# A helical minibinder against a bacterial STAS/SEC14 domain

The binder covers a largely hydrophobic surface of a bacterial STAS/SEC14 domain-containing protein, formed by two helical stretches and their adjoining loops. Aromatic side chains are plentiful there, interspersed with a few charges.

Target sequence: MAVTVIEGVDGKAIEVRMNGTLTHEDYQHFVPVIEKRIEQSGKIRLLVILDDFDGWTAGAMWDDIKFDVKHFSDIERLAIVGETKWESAMATFCRPFTTAAIKYFDHAELKAAEEWISEESD

Starting binder, 64 residues in three helices: SMEEEVLKDFDPNASDEALLTSMAEKIAALRRAIANGNDTPETRRLLFILVVKYPEFKYFVDRQ

The two are predicted to dock like this:
Amino acid sequence: MAVTVIEGVDGKAIEVRMNGTLTHEDYQHFVPVIEKRIEQSGKIRLLVILDDFDGWTAGAMWDDIKFDVKHFSDIERLAIVGETKWESAMATFCRPFTTAAIKYFDHAELKAAEEWISEESD
Amino acid sequence: SMEEEVLKDFDPNASDEALLTSMAEKIAALRRAIANGNDTPETRRLLFILVVKYPEFKYFVDRQ
């Protein structure tokens, strides 16, 4: 399993740790967890951790497109934690989430990302 | 709907080349639909997502 999902205690934050290459099967497992939280809480906050991340299979890219179409306005904050080499690709892949605040963090900045995703908003 | 038809045709087990070709074909089809008067927020959003993802998908494939 290339993806681990941990639900936060505040009911809005979800941690998604991505390891290796994401597959269609990975999306089949983690998307329902995210959708359940969206259904329960409305807009959510995602902390995405790229831990030895190698990208997507072609099938996973299809699932990502379907997720974008369905949930483009359901994310309030999106923190991406990982190696700098992924920042450009992730910035492009996250463009469909036009209503989200998006920040990129290096692995050394994980604590700052956790603090930002948990901040109170207006 | 046009959105449902476009999204249901993707085969998650298709080759990278087949998926790129299919994505390019869907982009062209959506542009024609808009030009022919099927210009809805849903159609434009789907076109936007495909146009954003196509170059990144190609970039990723070329670097593997």

Binder helix 3 runs from target Phe72, past Asp64 and Asp68, to an aromatic patch around Trp56, Trp86 and Phe93. Helices 1 and 2 and their connecting loop cover target Ala58, Trp62 and Val69. All structures and outcomes here are computed predictions, assessed at the interface, and none is a measurement. Each mutant is compared with the parent sequence, the best design up to that point.

## Helix 3 and the aromatic patch

The first mutant has methionine in place of Leu7, histidine in place of Val52 and tyrosine in place of Phe60. Predicted binding is reduced. In the parent, Leu7 lies against target Trp62, Lys66 and Val69, Val52 against target Thr92, and Phe60 against target Gly55, Trp56 and Trp86. The mutant cannot be placed reliably, so the cause is unresolved, although added polarity at 52 and 60 could be costly.

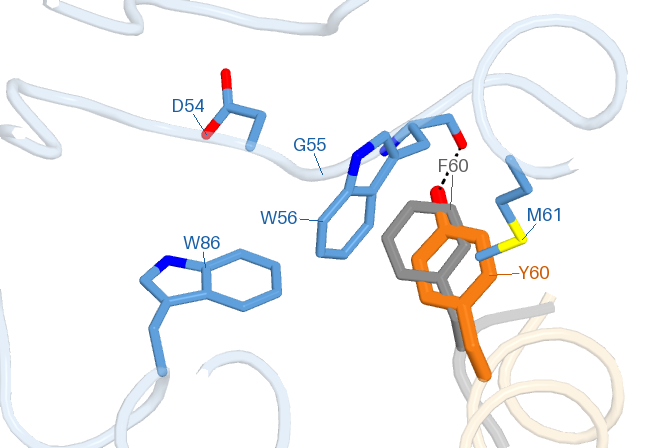
Tyrosine in place of Phe60 near target Trp56 and Trp86, with the old side chain gray, the new one orange and target residues blue. These views use one predicted model apiece and draw its polar contacts as dashes; only those that persist from model to model count as bonds in the text.

With isoleucine in place of Phe10, methionine in place of Glu56 and phenylalanine in place of Tyr59, computed binding goes up sharply. Ile10 keeps the contact with target Trp62. Where Glu56 met only target Phe93, methionine also reaches Trp56, Trp86, Ala89 and Met90, and binder Phe59 finds target Trp86, which the tyrosine did not. Shedding a carboxylate and a hydroxyl plausibly suits this greasy patch, but the credit cannot be divided. All three substitutions enter the parent sequence.

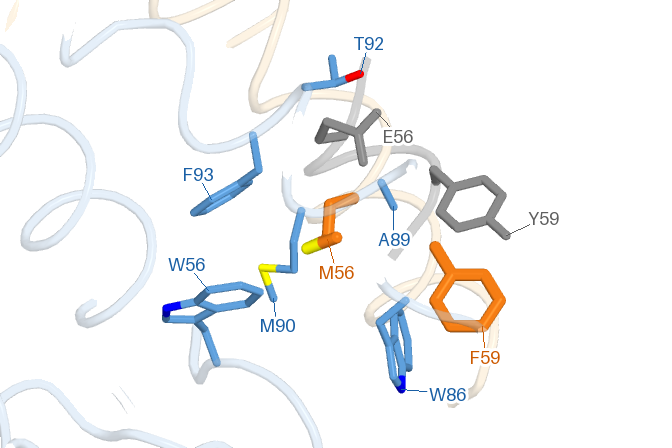
Methionine in place of Glu56 and phenylalanine in place of Tyr59, with target Trp56, Trp86, Met90 and Phe93.

Next come isoleucine in place of Ala14, glutamine in place of Glu17 and lysine in place of Met56. Predicted binding is essentially unchanged, and the parent stays. Ile14 gains a contact with target Ala58, position 17 remains off the interface, and Lys56 retains only target Met90 among methionine's partners. The gain may offset the loss, or methionine may matter less than its contacts suggest.

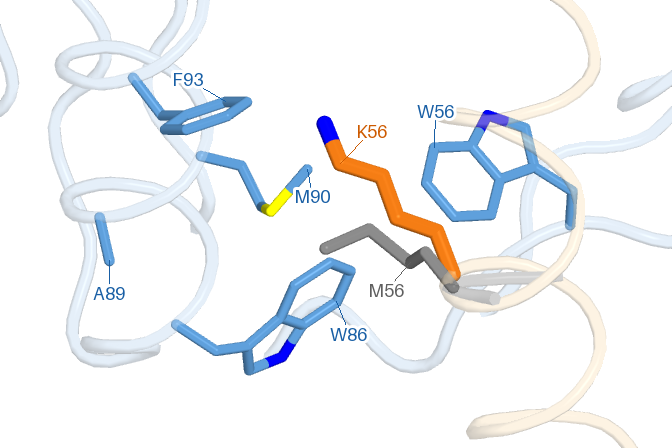
Lysine in place of Met56, with target Trp86, Met90 and Phe93.

## The middle of helix 3

Threonine in place of Lys26, arginine in place of Lys53 and arginine in place of Val61 give a much lower predicted affinity. Thr26 only grazes target Trp62, which the lysine lay against, and Arg61 loses valine's contact with target Met61. Arg53 preserves the salt bridges to target Asp64 and Asp68, but its neighbours shift from target Phe93 to Ile65 and Phe97. Keeping the charge pairs is evidently not enough to protect this combination.

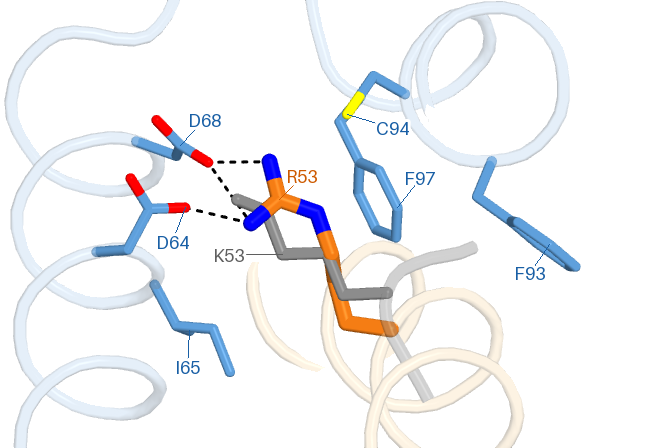
Arginine in place of Lys53, with target Asp64, Asp68, Phe93 and Phe97.

A single substitution, threonine in place of Val52, sends computed binding down steeply. Both side chains touch target Thr92 and Pro96, and elsewhere binder Phe60 loses target Phe53, so the contacts hardly explain the size of the drop. Threonine has nearly valine's shape, with a hydroxyl where valine has a methyl. I would infer a penalty for burying that polar group.

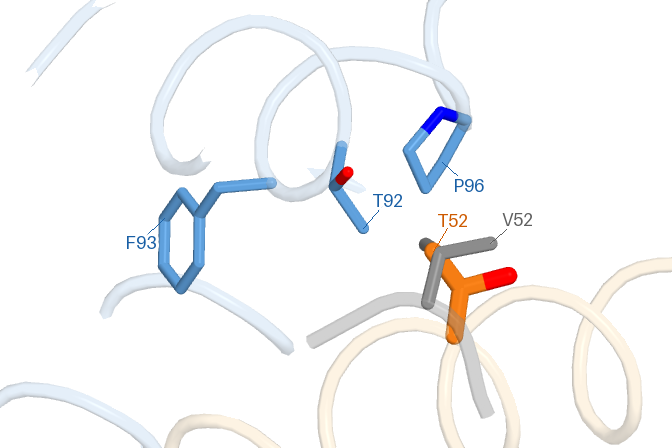
Threonine in place of Val52, with target Thr92, Phe93 and Pro96.

## The rim of the interface

Asparagine in place of Arg63 leaves predicted binding about the same. The arginine forms a salt bridge with target Asp54, whereas asparagine makes no lasting contact. An ion pair at the end of a helix probably competes with water and contributes little. The parent keeps Arg63.

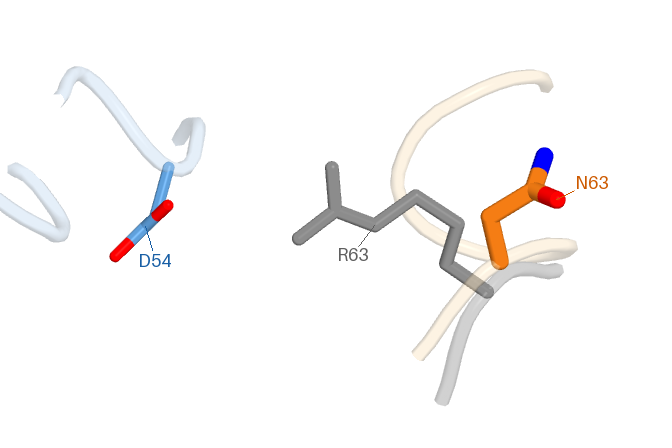
Asparagine in place of Arg63, with target Asp54.

With alanine in place of Glu3, computed binding holds level, and the substitution is not kept. Glutamate rests against target Val69, which the shorter alanine only brushes, while binder Arg63 gains a hydrogen bond to the backbone of target Asp54. The long side chain at position 3 appears dispensable.

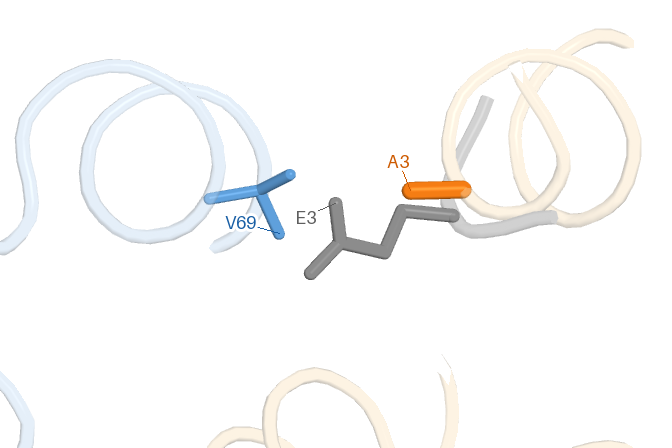
Alanine in place of Glu3, with target Val69.

The next mutant carries alanine in place of Pro55, and its predicted affinity is higher. Proline has no persistent target contact and alanine just grazes target Phe93, so the effect is probably indirect: proline lacks the amide hydrogen that a regular helix needs, and removing it may let helix 3 settle differently. Binder Val52 now reaches target Phe93, Leu19 reaches target Met61, and Asp9 forms a salt bridge with target Lys66, although some other contacts lapse. Ala55 joins the parent sequence.

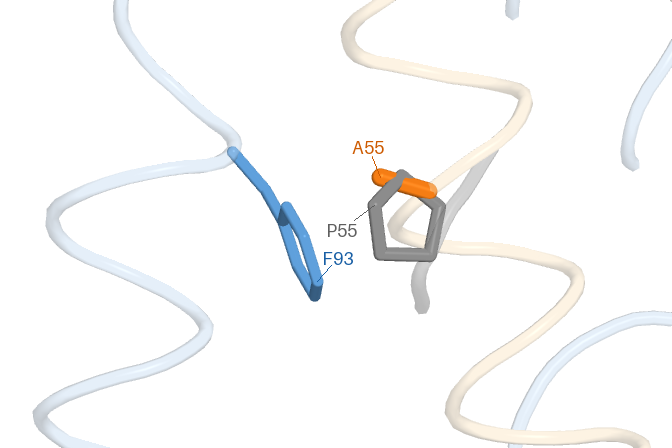
Alanine in place of Pro55, with target Phe93.

## The loop, helix 2 and the flanks of helix 3

Glycine in place of Leu7, glutamate in place of Pro12 and glutamine in place of Phe48 reduce predicted binding. Position 7 lets go of target Trp62 and Val69, and position 12 of target His24. Gln48 trades the ring's contacts with target Arg95 and Pro96 for contact with Phe97, including a hydrogen bond to its backbone. That bond seemingly cannot repay the nonpolar surface lost across these sites.

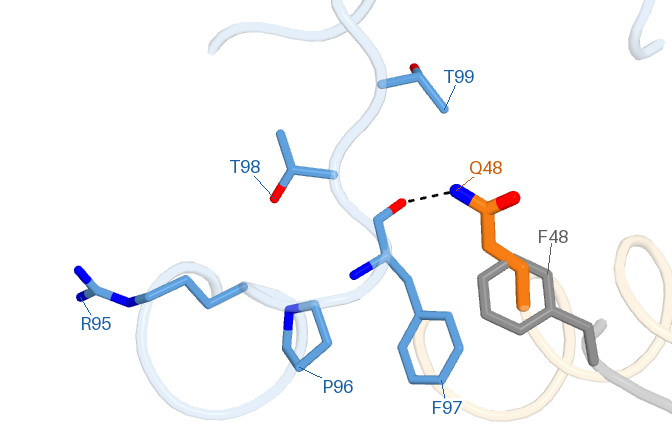
Glutamine in place of Phe48, with target Arg95, Pro96 and Phe97.

For phenylalanine in place of Ile10, lysine in place of Ser22 and proline in place of Ala55, computed binding goes down. Either residue at 10 touches target Trp62, and neither residue at 22 engages the target. With proline back, the Asp9 salt bridge to target Lys66 and the Val52 contact with target Phe93 disappear. Proline is the likeliest cause, given the earlier single substitution at 55.

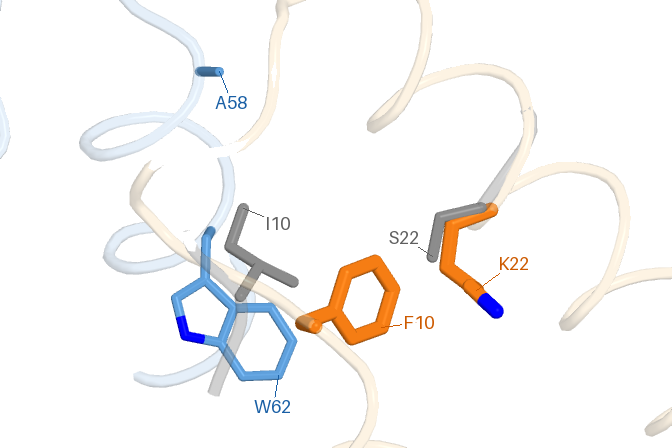
Phenylalanine in place of Ile10 and lysine in place of Ser22, with target Ala58 and Trp62.

Another mutant combines leucine in place of Ser15, tyrosine in place of Leu19 and glycine in place of Arg45. Predicted affinity is far lower. In the parent, Ser15 skims target Ala58, Leu19 sits against target Ala58 and Met61, and Arg45 leans on target Phe72. No dependable arrangement emerges for the mutant. Tyrosine may crowd its site and glycine may loosen helix 3, but neither is tested alone.

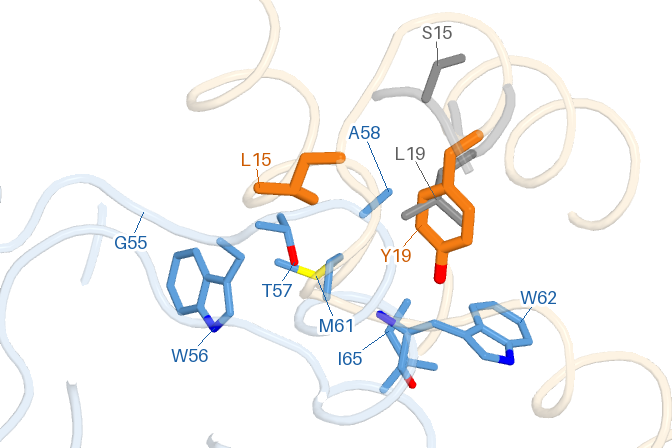
Tyrosine in place of Leu19 and leucine in place of Ser15, laid onto the parent's pose near target Ala58, Met61 and Trp62.

With tryptophan in place of Arg45, tryptophan in place of Leu50 and glycine in place of Phe60, predicted binding is greatly reduced. The original residues meet target Phe72, Ile65 and the aromatic patch respectively, with Phe60 spanning target Phe53 to Trp56 as well as Trp86 and Met90. The mutant's position on the target is uncertain. Deleting that ring could leave a hollow, and the tryptophans may be too bulky.

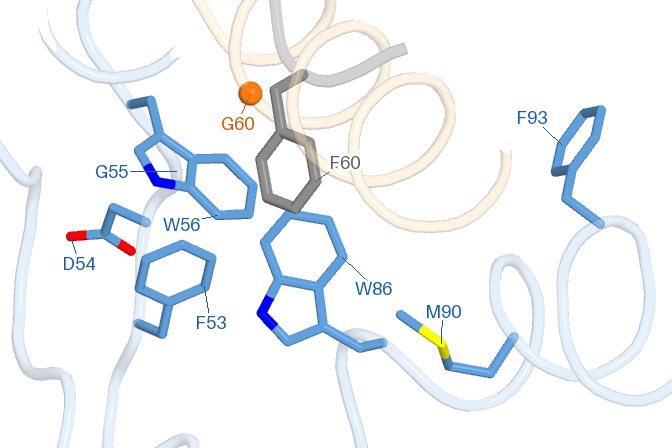
Glycine in place of Phe60, with target Phe53, Trp56, Trp86 and Met90.

Valine in place of Ser22 makes no appreciable difference to computed binding. Neither side chain engages the target, so the extra hydrophobic surface has no partner there. Serine stays.

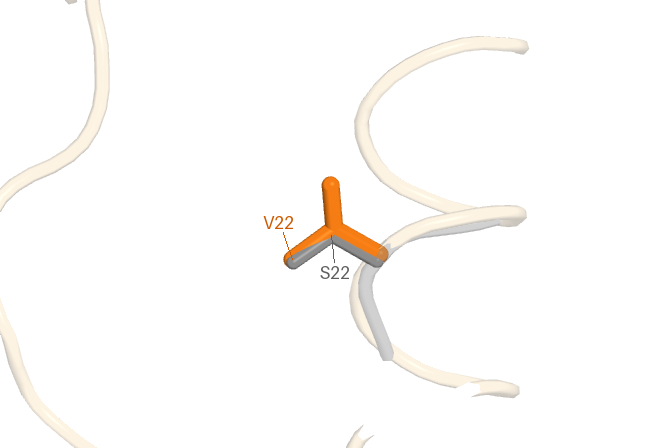
Valine in place of Ser22, with no target residue close enough to be drawn.

Isoleucine in place of Leu19 lowers predicted affinity. The side chain keeps target Ala58 but exchanges Met61 for Trp62. Binder Leu7 meanwhile moves off target Trp62 and Val69 toward Lys66, and Asp9 loses its salt bridge. Since the two residues are isomers, shape is the probable issue, with branching next to the backbone disturbing the neighbouring fit.

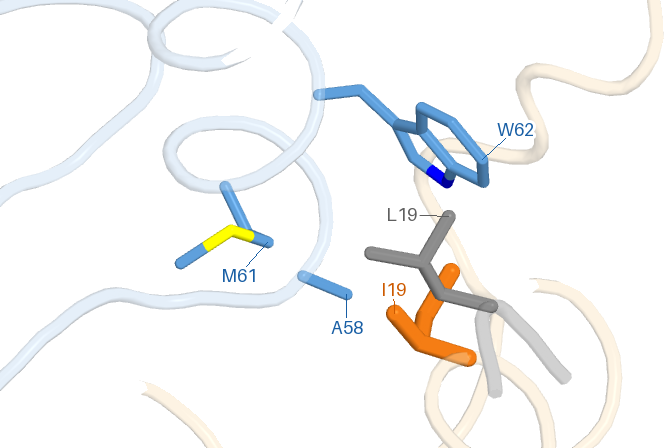
Isoleucine in place of Leu19, with target Ala58, Met61 and Trp62.

Given tryptophan in place of Ala55, predicted binding is effectively unchanged, and alanine is retained. The indole makes no consistent target contact, even with the Phe93 that alanine grazes. Such tolerance suggests that alanine's advantage over proline comes from the backbone rather than from small size.

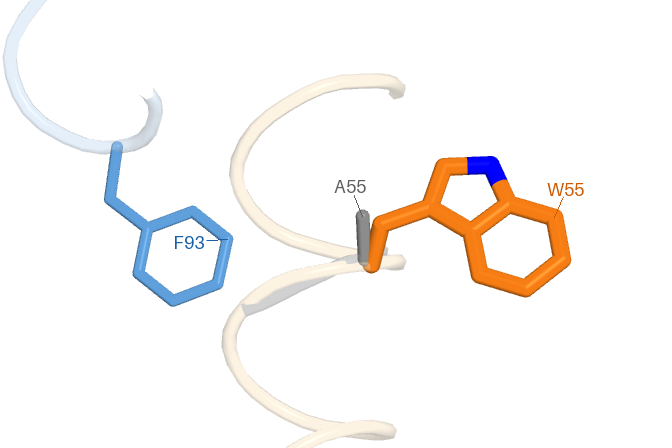
Tryptophan in place of Ala55, with target Phe93.

Phenylalanine in place of Ile10, asparagine in place of Thr21 and proline in place of Ala55 bring computed binding down. Position 10 still meets target Trp62, position 21 stays clear of the target, and Pro55 loses the light touch on target Phe93. Binder Pro12 shifts from target His24 to Gly59 and Trp62, and the Asp9 salt bridge goes again. Proline at 55 remains the suspect, though Phe10 accompanies it both times.

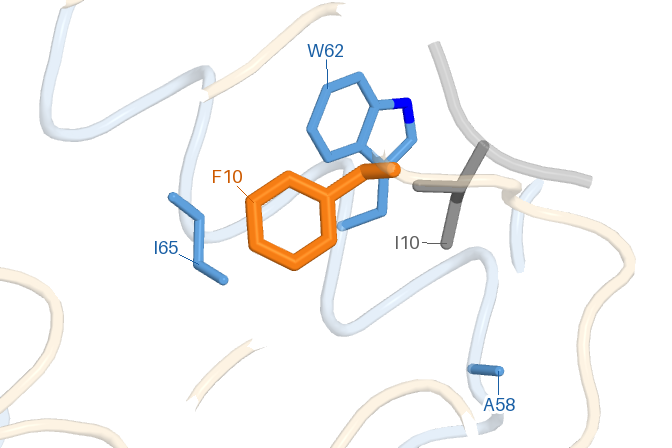
Phenylalanine in place of Ile10, with target Ala58, Trp62 and Ile65.

## What this surface asks of a binder

The best design carries Ile10, Ala55, Met56 and Phe59. Its interface is confidently modelled, and its predicted binding is much improved over the start.

Final sequence: SMEEEVLKDIDPNASDEALLTSMAEKIAALRRAIANGNDTPETRRLLFILVVKYAMFKFFVDRQ

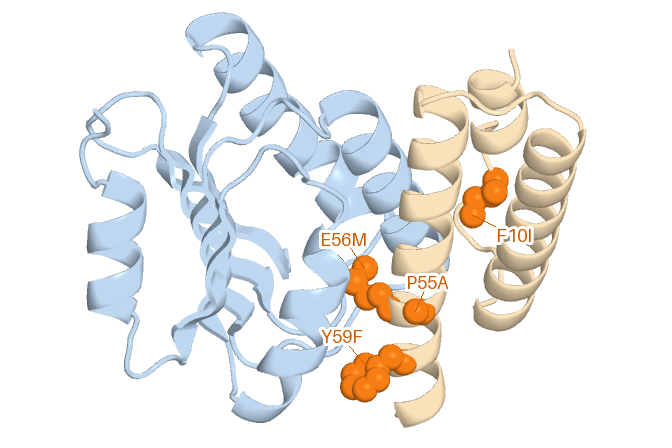
The whole final complex, with the target pale blue, the binder pale orange and side chains that differ from the start as orange spheres.

The predictions favor a largely nonpolar face on helix 3: Val52 against target Phe93 and Pro96, Phe48 beside target Arg95 and Pro96, and Met56, Phe59 and Phe60 over the aromatic patch. Val52 has the clearest individual support, while the others change only in combinations, one of which tolerates lysine at 56. Binder Lys53 supplies a positive charge for target Asp64 and Asp68, with Ile49 and Leu50 making hydrophobic contacts nearby.

On the other side, the predictions favor leucine at 19 against target Ala58 and Met61, and the best design sets aliphatic side chains at 7 and 10 against target Trp62. Binder positions 3, 22 and 63 accept the single substitutions tried. The things to avoid are a polar group at 52, proline at 55, isoleucine at 19 and, more tentatively, glycine where a large side chain carries the interface.